Designing a minibinder against a Pseudovibrio DUF4410 domain-containing protein

The surface this binder covers is formed by a helix and several neighbouring strands of its target, a DUF4410 domain-containing protein from Pseudovibrio. The binder is a helical miniprotein of 93 residues.

Target sequence: MMLDRSKALVSVAVLVLTFGVTGCQTSSKDNVFDIAVEEQSGLRQVQSRTFKTKDKENTIQSVMITMQDMGFVIGNADKELGTVSGMKLDGYQLRMTVSVIPRMDGEMLVRANASYNNEPVDSEAAYTDYFKVLEQELKLPAQELG

Starting binder sequence: SEAIKRQILEVFRRYLEERGKPEAFEIHAEALERPAGEGAEIDFRIFNSAPEEQLREDIADADGAQREIDAQSPELRRAFRRLVVEVILGDSQ

Folding the sequences together gives this model.
């Protein structure tokens, strides 16, 4: 009865994937961890935009549509947590998680985090391209932090 | 609309038949005909325990079907994007 388990998975799980976050702490090197922390700080500015809207659900929907337009298959979405995850298998394993976090000033903070074969994507152009498409989908300007 | 859903299903049918997976189409057709708010019942435990090879195959089928739909028309492409949202979130309208 593998078909019963694949039934709903194949039809819409062809559209639904989870990033299996096992919290894998490779017991590798402390130096890698230190480097990752510093680069994460610099990447955080590039990976984030705010949008002037109070509509969290619409923002999450637009995030999902934007990821699909860029070739990602959506694996998981959670309206309460404001998270969306997807994967792209264009010759490599590209994973992306986008978070939507309400802010007090009637704004939504949108943060994108991508990895290529488990390595962080640190390309400013890649994240800028994502937010340009999201800006078009939301019909709102993407504002940089800062 | 129902007409757009039928077009989407026809693209799925052709794509999966060409890949030798006619049984997979029946699963897709049943799930897409479900009422809104009855998104795929993906057991989180089952999905996370599935072999990576199976997940890759599911992703490849999804990617292929999405590409075929994208090639049809802007209207069908947009409708498919919205349908995915409705199925996954269950109440996105």
């Amino acid at each position: 009865m593998m078909l019963d388990r694949s039934k709903a998975l194949v039809s819409v799980a062809v559209l639904v994937l989870t990033f299996g976050v096992t919290g894998c702490q490779t017991s590798s090197k402390d130096n890698v961890f230190d480097i990752a922390v510093e680069e994460q700080s610099g990447l955080r500015q590039v990976q984030s935009r705010t949008f002037k809207t109070k509509d969290k659900e619409n923002t999450i929907q637009s995030v999902m549509i934007t990821m699909q337009d860029m070739g990602f298959v959506i694996g998981n979405a959670d309206k309460e947590l404001g998270t969306v995850s997807g994967m792209k298998l264009d010759g490599y394993q590209l994973r992306m998680t986008v978070s939507v976090i309400p802010r007090m000033d009637g704004e939504m903070l949108v943060r994108a985090n991508a990895s290529y074969n488990n390595e962080p994507v640190d390309s400013e152009a890649a994240y800028t391209d994502y937010f340009k498409v999201l800006e078009q989908e939301l019909k709102l300007p993407a504002q940089e932090l800062g | 609309s129902e007409a757009i859903k039928r077009q989407i299903l026809e693209v799925f049918r052709r794509y999966l038949e060409e890949r030798g997976k006619p049984e997979a189409f029946e699963i897709h057709a049943e799930a897409l005909e479900r009422p809104a708010g009855e998104g795929a019942e993906i057991d989180f435990r089952i999905f996370n325990s599935a072999p990576e090879e199976q997940l890759r195959e599911d992703i490849a089928d999804a990617d292929g079907a999405q590409r075929e739909i994208d090639a049809q028309s802007p209207e069908l492409r947009r409708a498919f994007r919205r349908l995915v949202v409705e199925v996954i979130l269950g109440d996105s309208q």

Every structure and every effect on binding described here is a computer prediction, not a measurement. Each variant is made from the best design so far and compared with it.

Binder D63 lies in helix 4, and its contacts are unknown because the starting design cannot be placed reliably on the target. What is your best estimate: does D63Q strengthen, weaken or preserve binding? It strengthens it greatly, by this prediction. The binder now has a defined position, with Q63 resting against target V73, K88 and L89 and hydrogen bonding to the backbone of that leucine. Glutamine is longer than aspartate, uncharged and able to donate a hydrogen bond, which probably suits this partly nonpolar strand surface. D63Q is carried forward.

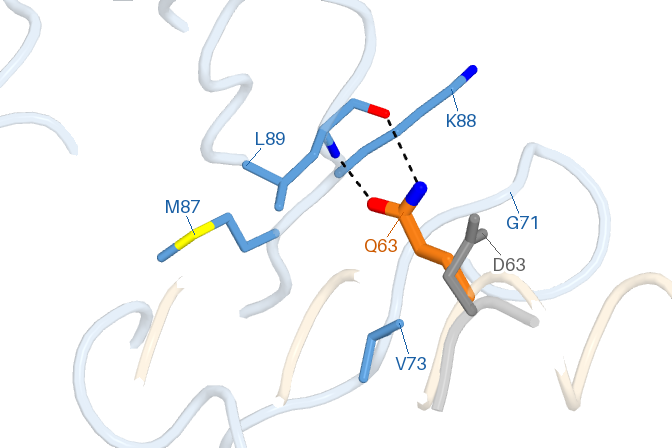
D63Q, with the old side chain in gray, the new one in orange, and target G71, V73, M87, K88 and L89 in blue. These views use one predicted model apiece and draw its polar contacts as dashes; the description keeps to bonds found in a majority of the models.

Binder L32, in helix 2, makes no lasting contact with the target. Would you expect L32P to loosen the binder's hold? Yes, the predicted hold loosens. Proline makes no lasting contact either, but the binder shifts, and its R82 gains contact with target I65 and a salt bridge to target E137. Those gains do not explain the decline, which may reflect proline's tendency to disrupt helices.

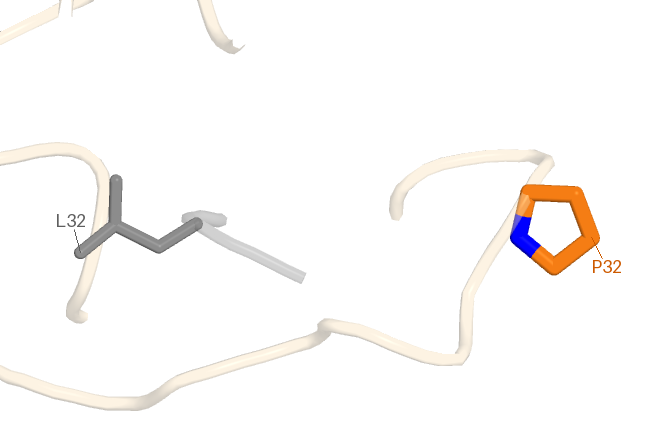
L32P, with the old binder overlaid on the new pose and no target residue near enough to draw.

Binder I88, in helix 5, sits against target M64, I74 and A77. Is the I88F variant an upgrade or a downgrade for binding? Neither; it is predicted to be a sideways move. The ring keeps those partners and also reaches target G75 and N76. As the binder shifts, its L89 meets target I60, while its R81 loses a hydrogen bond to the backbone of target Q68. Gains and losses may cancel, and the best design so far is unchanged.

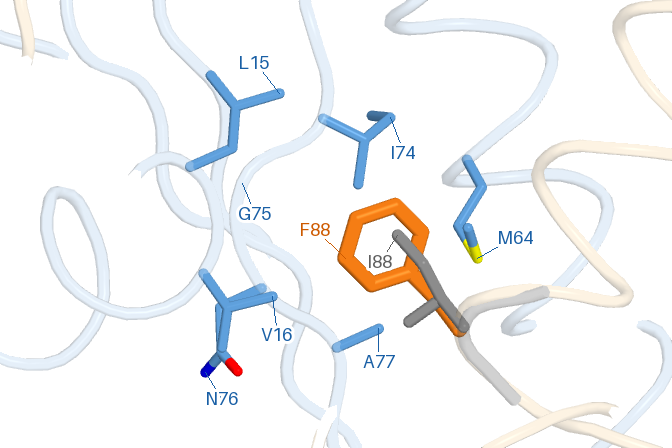
I88F with target L15, V16, M64, I74, G75, N76 and A77.

Binder D58, in helix 4, has no regular target partner, while binder R77, in helix 5, forms a salt bridge with target D69. Is binding preserved in the D58I/R77K variant? No, predicted binding is sharply reduced, and no reliable placement remains. Lysine keeps the positive charge but may lack the reach and hydrogen bonding geometry of arginine. With both edits made together, however, neither can be singled out.

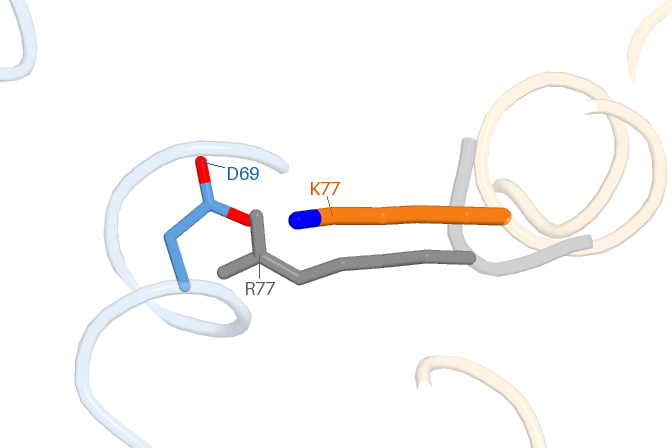
R77K overlaid on the earlier pose, with target D69.

Binder Q66, in helix 4, hydrogen bonds to the backbone of target Q68 and F72. How would you characterise the binding outcome of Q66F? Severely impaired binding is predicted, with no well-defined complex. A phenyl ring cannot replace the hydrogen bonds of an amide, so the likely cost is the loss of a polar anchor, perhaps compounded by crowding.

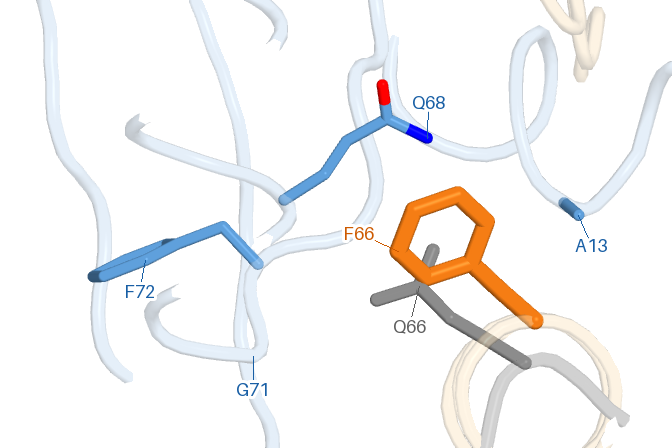
Q66F overlaid on the earlier pose, with target A13, Q68, G71 and F72.

Binder G90 lies in the loop after helix 5 and has no consistent contact with the target. Does G90A impair binding? Yes, modelled binding is impaired. Alanine finds no partner of its own, and the binder shifts so that its S92 meets target K79, its L89 leaves target A77, and its R81 loses the hydrogen bond to the backbone of target Q68. Glycine allows backbone angles that alanine disfavors, which may help the helix end in a suitable shape.

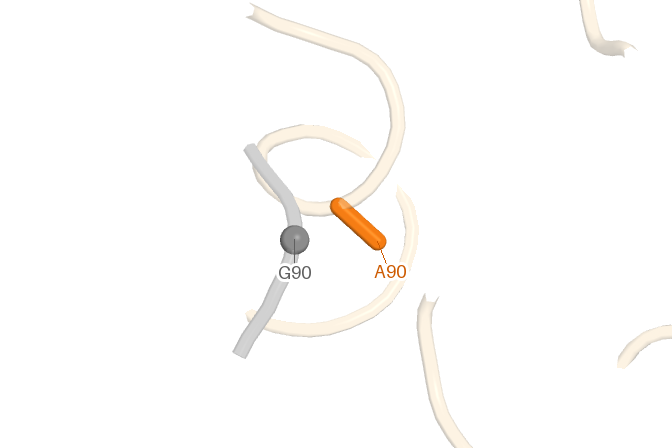
G90A, with no target residue close enough to show.

Binder V85, in helix 5, nestles against target Q61 and M64. By your estimate, does V85A strengthen, weaken or preserve binding? It weakens it greatly, by this computation, and the binder's position becomes uncertain. Although alanine favors helices, it probably leaves a gap where the methyl groups of valine meet the target helix.

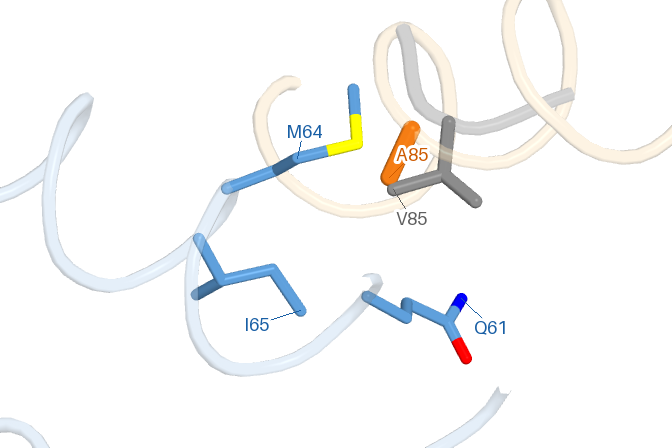
V85A with target Q61, M64 and I65.

In binder helix 5, F80 only grazes target Q68, and I88 contacts target M64, I74 and A77. Would you expect F80Y/I88F to loosen the binder's hold? No, it is predicted to tighten it. Y80 still only grazes target Q68, while F88 adds target G75 and N76. With a shift in position, binder Q66 gains a hydrogen bond to target Q68 and binder L89 reaches target I60, although binder R81 loses its bond to the Q68 backbone. Since I88F alone makes little difference, the gain appears to need F80Y, by itself or together with F88. The tyrosine's own contacts do not show why. Both edits are carried forward.

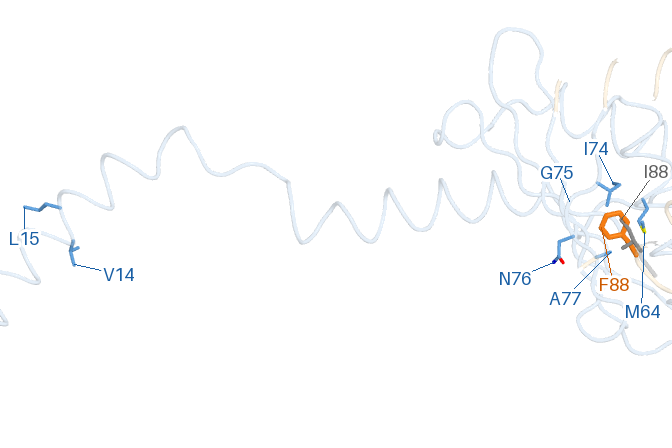
I88F in the F80Y/I88F variant, with target V14, L15, M64, I74, G75, N76 and A77.

Binder F88 now spans target M64 and the strand from I74 to A77. Is F88Q an upgrade or a downgrade for binding? A large predicted downgrade, leaving no dependable model of the complex. This patch accepts both isoleucine and phenylalanine, which suggests that it needs a hydrophobic partner and poorly repays the cost of burying a polar amide.

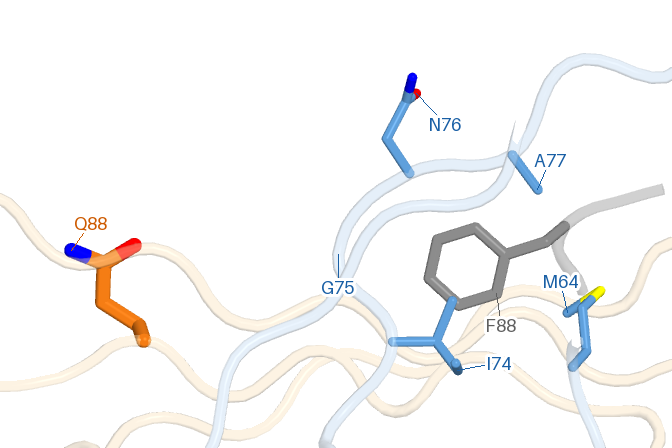
F88Q overlaid on the earlier pose, with target M64, I74, G75, N76 and A77.

Binder D43, in helix 3, has no persistent contact with the target. Is binding preserved in the D43V variant? No, computed binding falls steeply, and the binder has no clear placement. Interface contacts do not explain this. Aspartate may help stabilize the binder's own fold, and valine, which branches close to the backbone, is a poor helix former.

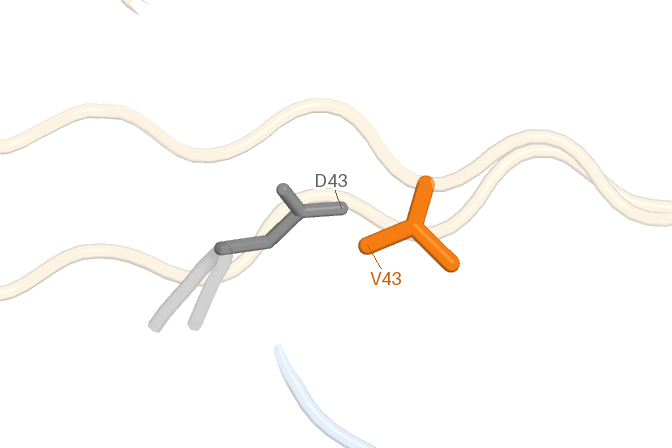
D43V overlaid on the earlier pose, with no target residue within drawing range.

Binder R56, in helix 4, lies against target L89. How would you characterise the binding outcome of R56K? Predicted binding is heavily impaired, and the complex is no longer well defined. The charge is unchanged, so shape is the likelier cause: arginine's length and flat guanidinium group may cover the leucine in a way that lysine cannot.

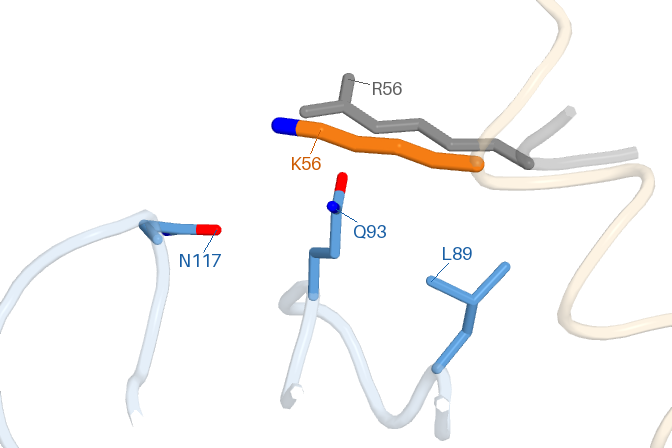
R56K overlaid on the earlier pose, with target L89, Q93 and N117.

While binder R56 touches target L89, binder R81 in helix 5 lies along target I65 and Q68 and forms a salt bridge with target D69. Does R56K/R81K impair binding? Yes, modelled binding is badly impaired, again without a reliable placement. R56K alone is enough to cause such a loss, so this variant cannot tell us whether position 81 tolerates lysine.

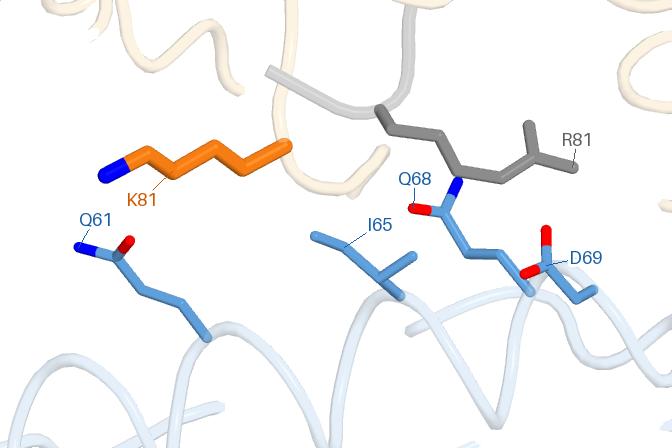
R81K overlaid on the earlier pose, with target Q61, I65, Q68 and D69.

Binder V84, in helix 5, fits against target Q68 and I74. Would you estimate that V84F strengthens, weakens or preserves binding? It weakens it greatly, by this prediction. The ring touches target Q68 but not I74. The binder shifts, its Q66 loses its hydrogen bonds to target Q68, and its V85 leaves target M64. The larger side chain probably acts as a wedge, lifting its neighbours off the surface.

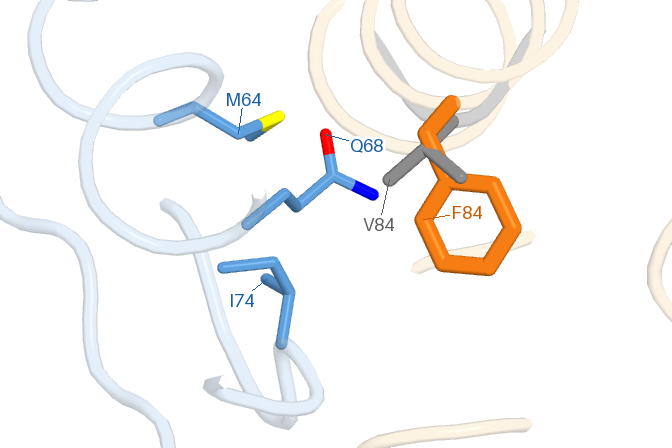
V84F with target M64, Q68 and I74.

Next along helix 5, binder V85 contacts target Q61 and M64. Would you expect V85E to loosen the binder's hold? Yes, the computed hold is far looser. Glutamate keeps target Q61 but loses M64, and binder F88 also loses that methionine as the binder moves. A charge is probably unwelcome beside this nonpolar residue. Together with V85A, this suggests that the position needs both hydrophobicity and enough bulk.

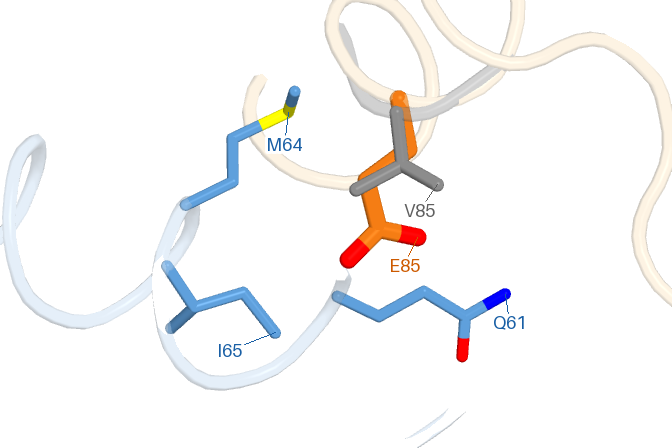
V85E with target Q61, M64 and I65.

Binder L89, at the end of helix 5, touches target I60, Q61, M64 and K79, and its backbone hydrogen bonds to that lysine. Is L89V an upgrade or a downgrade for binding? A major downgrade is predicted, with the binder's position left unresolved. Valine is also hydrophobic, but it is shorter and less suited to a helix, so it probably cannot fill the same space.

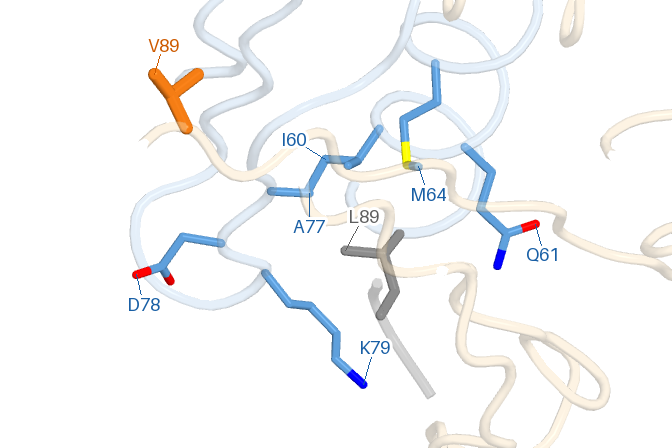
Binder L89V overlaid on the earlier pose, with target I60, Q61, M64, A77, D78 and K79.

Binder F44, in helix 3, rests on target N76, and binder V84 meets target Q68 and I74. Is binding preserved in the F44S/V84A variant? No, it is predicted to be greatly reduced. S44 has no lasting contact, and A84 only brushes target M64 and Q68. The binder shifts, parting its F47 from target G75 and its I59 from target V73, and its Q66 loses a hydrogen bond to target Q68. Lost hydrophobic bulk is a plausible cause, though the share of each edit is unknown.

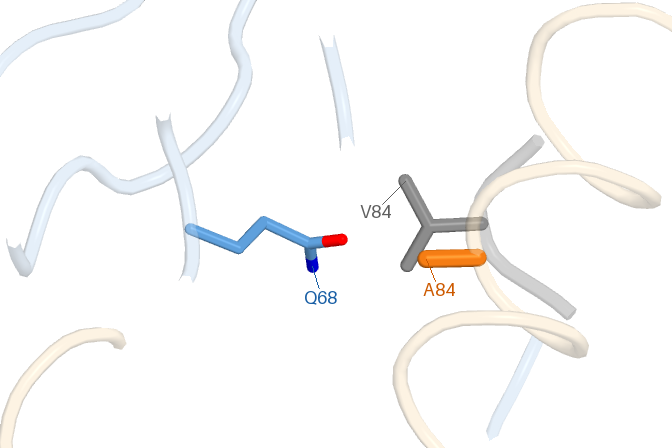
V84A, with the old binder overlaid on the new pose, beside target Q68.

Back in helix 4, binder D58 has no regular partner on the target. How would you characterise the binding outcome of D58F? Improved binding is predicted. F58 has no regular partner either, but the binder shifts: the backbone of its R81 gains a hydrogen bond to target Q68, while its Q66 loses one to that residue. These contacts do not clearly explain the gain, which may come from packing within the binder. Aspartate is evidently dispensable here, which casts suspicion on R77K in D58I/R77K, although isoleucine need not behave like phenylalanine. D58F is carried forward.

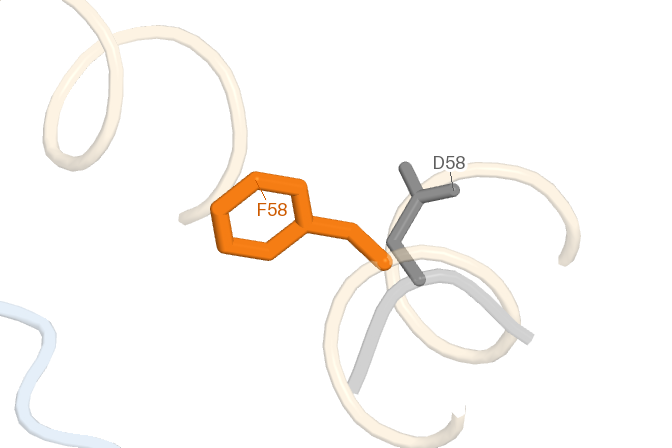
D58F, with no target residue near enough to appear.

Binder R81 now contacts target I65 and Q68, bonds to Q68 through its backbone, and pairs with target D69. Binder S92, in the terminal loop, just skims target Q61. Does R81H/S92E impair binding? Yes, predicted binding is severely impaired. Neither new residue keeps contact with the target, and the binder takes up a different position. Histidine, shorter and mostly uncharged, probably cannot replace the salt bridge, but the new glutamate may also contribute.

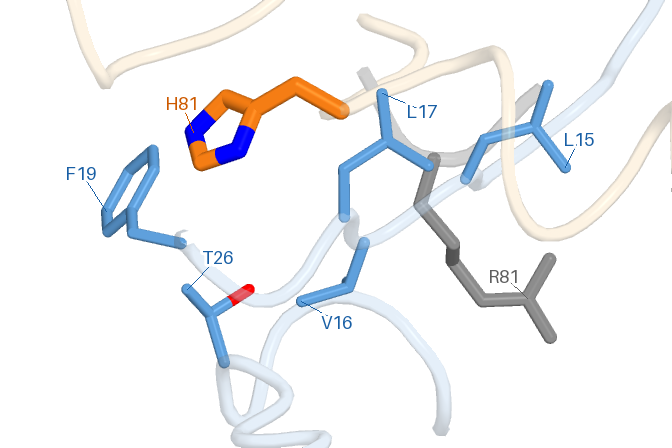
R81H, with the old binder overlaid on the new pose, near target L15, V16, L17, F19 and T26.

The best design overall is D58F/D63Q/F80Y/I88F, which has a confidently modelled interface and is predicted to bind far better than the start.

Final binder sequence: SEAIKRQILEVFRRYLEERGKPEAFEIHAEALERPAGEGAEIDFRIFNSAPEEQLREFIADAQGAQREIDAQSPELRRAYRRLVVEVFLGDSQ

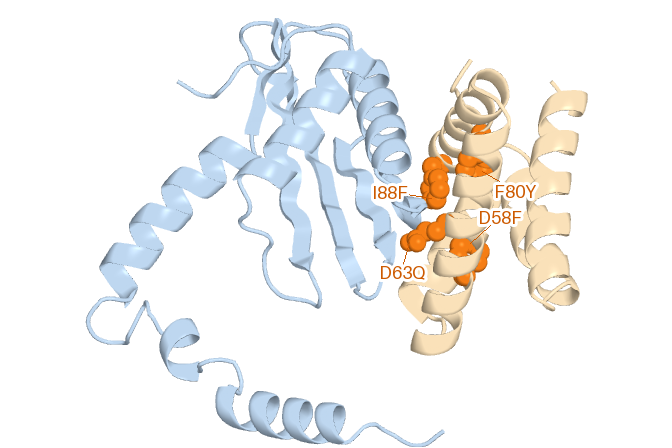
The whole final complex, with the target in pale blue, the binder in pale orange, and side chains that differ from the start as orange spheres.

Against this target, the predictions favor an interface carried by binder helices 4 and 5. On helix 5, they favor hydrophobic side chains of the right size around target M64 and I74: compact valines at 84 and 85, phenylalanine or isoleucine at 88, and leucine at 89. Beside this core, binder R77 and R81 pair with target D69, and binder R78 with target E137. On helix 4, binder L55, R56, I59 and A62 cover the strand surface at target V73, M87 and L89, while glutamines at binder positions 63 and 66 hydrogen bond to the target backbone. Binder F58, and Y80 in combination with F88, appear to help indirectly.

The predictions disfavor polar or charged side chains in the hydrophobic patch, a bulky ring at binder position 66 or 84, and smaller side chains at 85 or 89. They also caution against treating lysine as equivalent to arginine, most clearly at 56, and favor keeping binder L32, D43 and G90, which may support the binder's shape without steadily touching the target.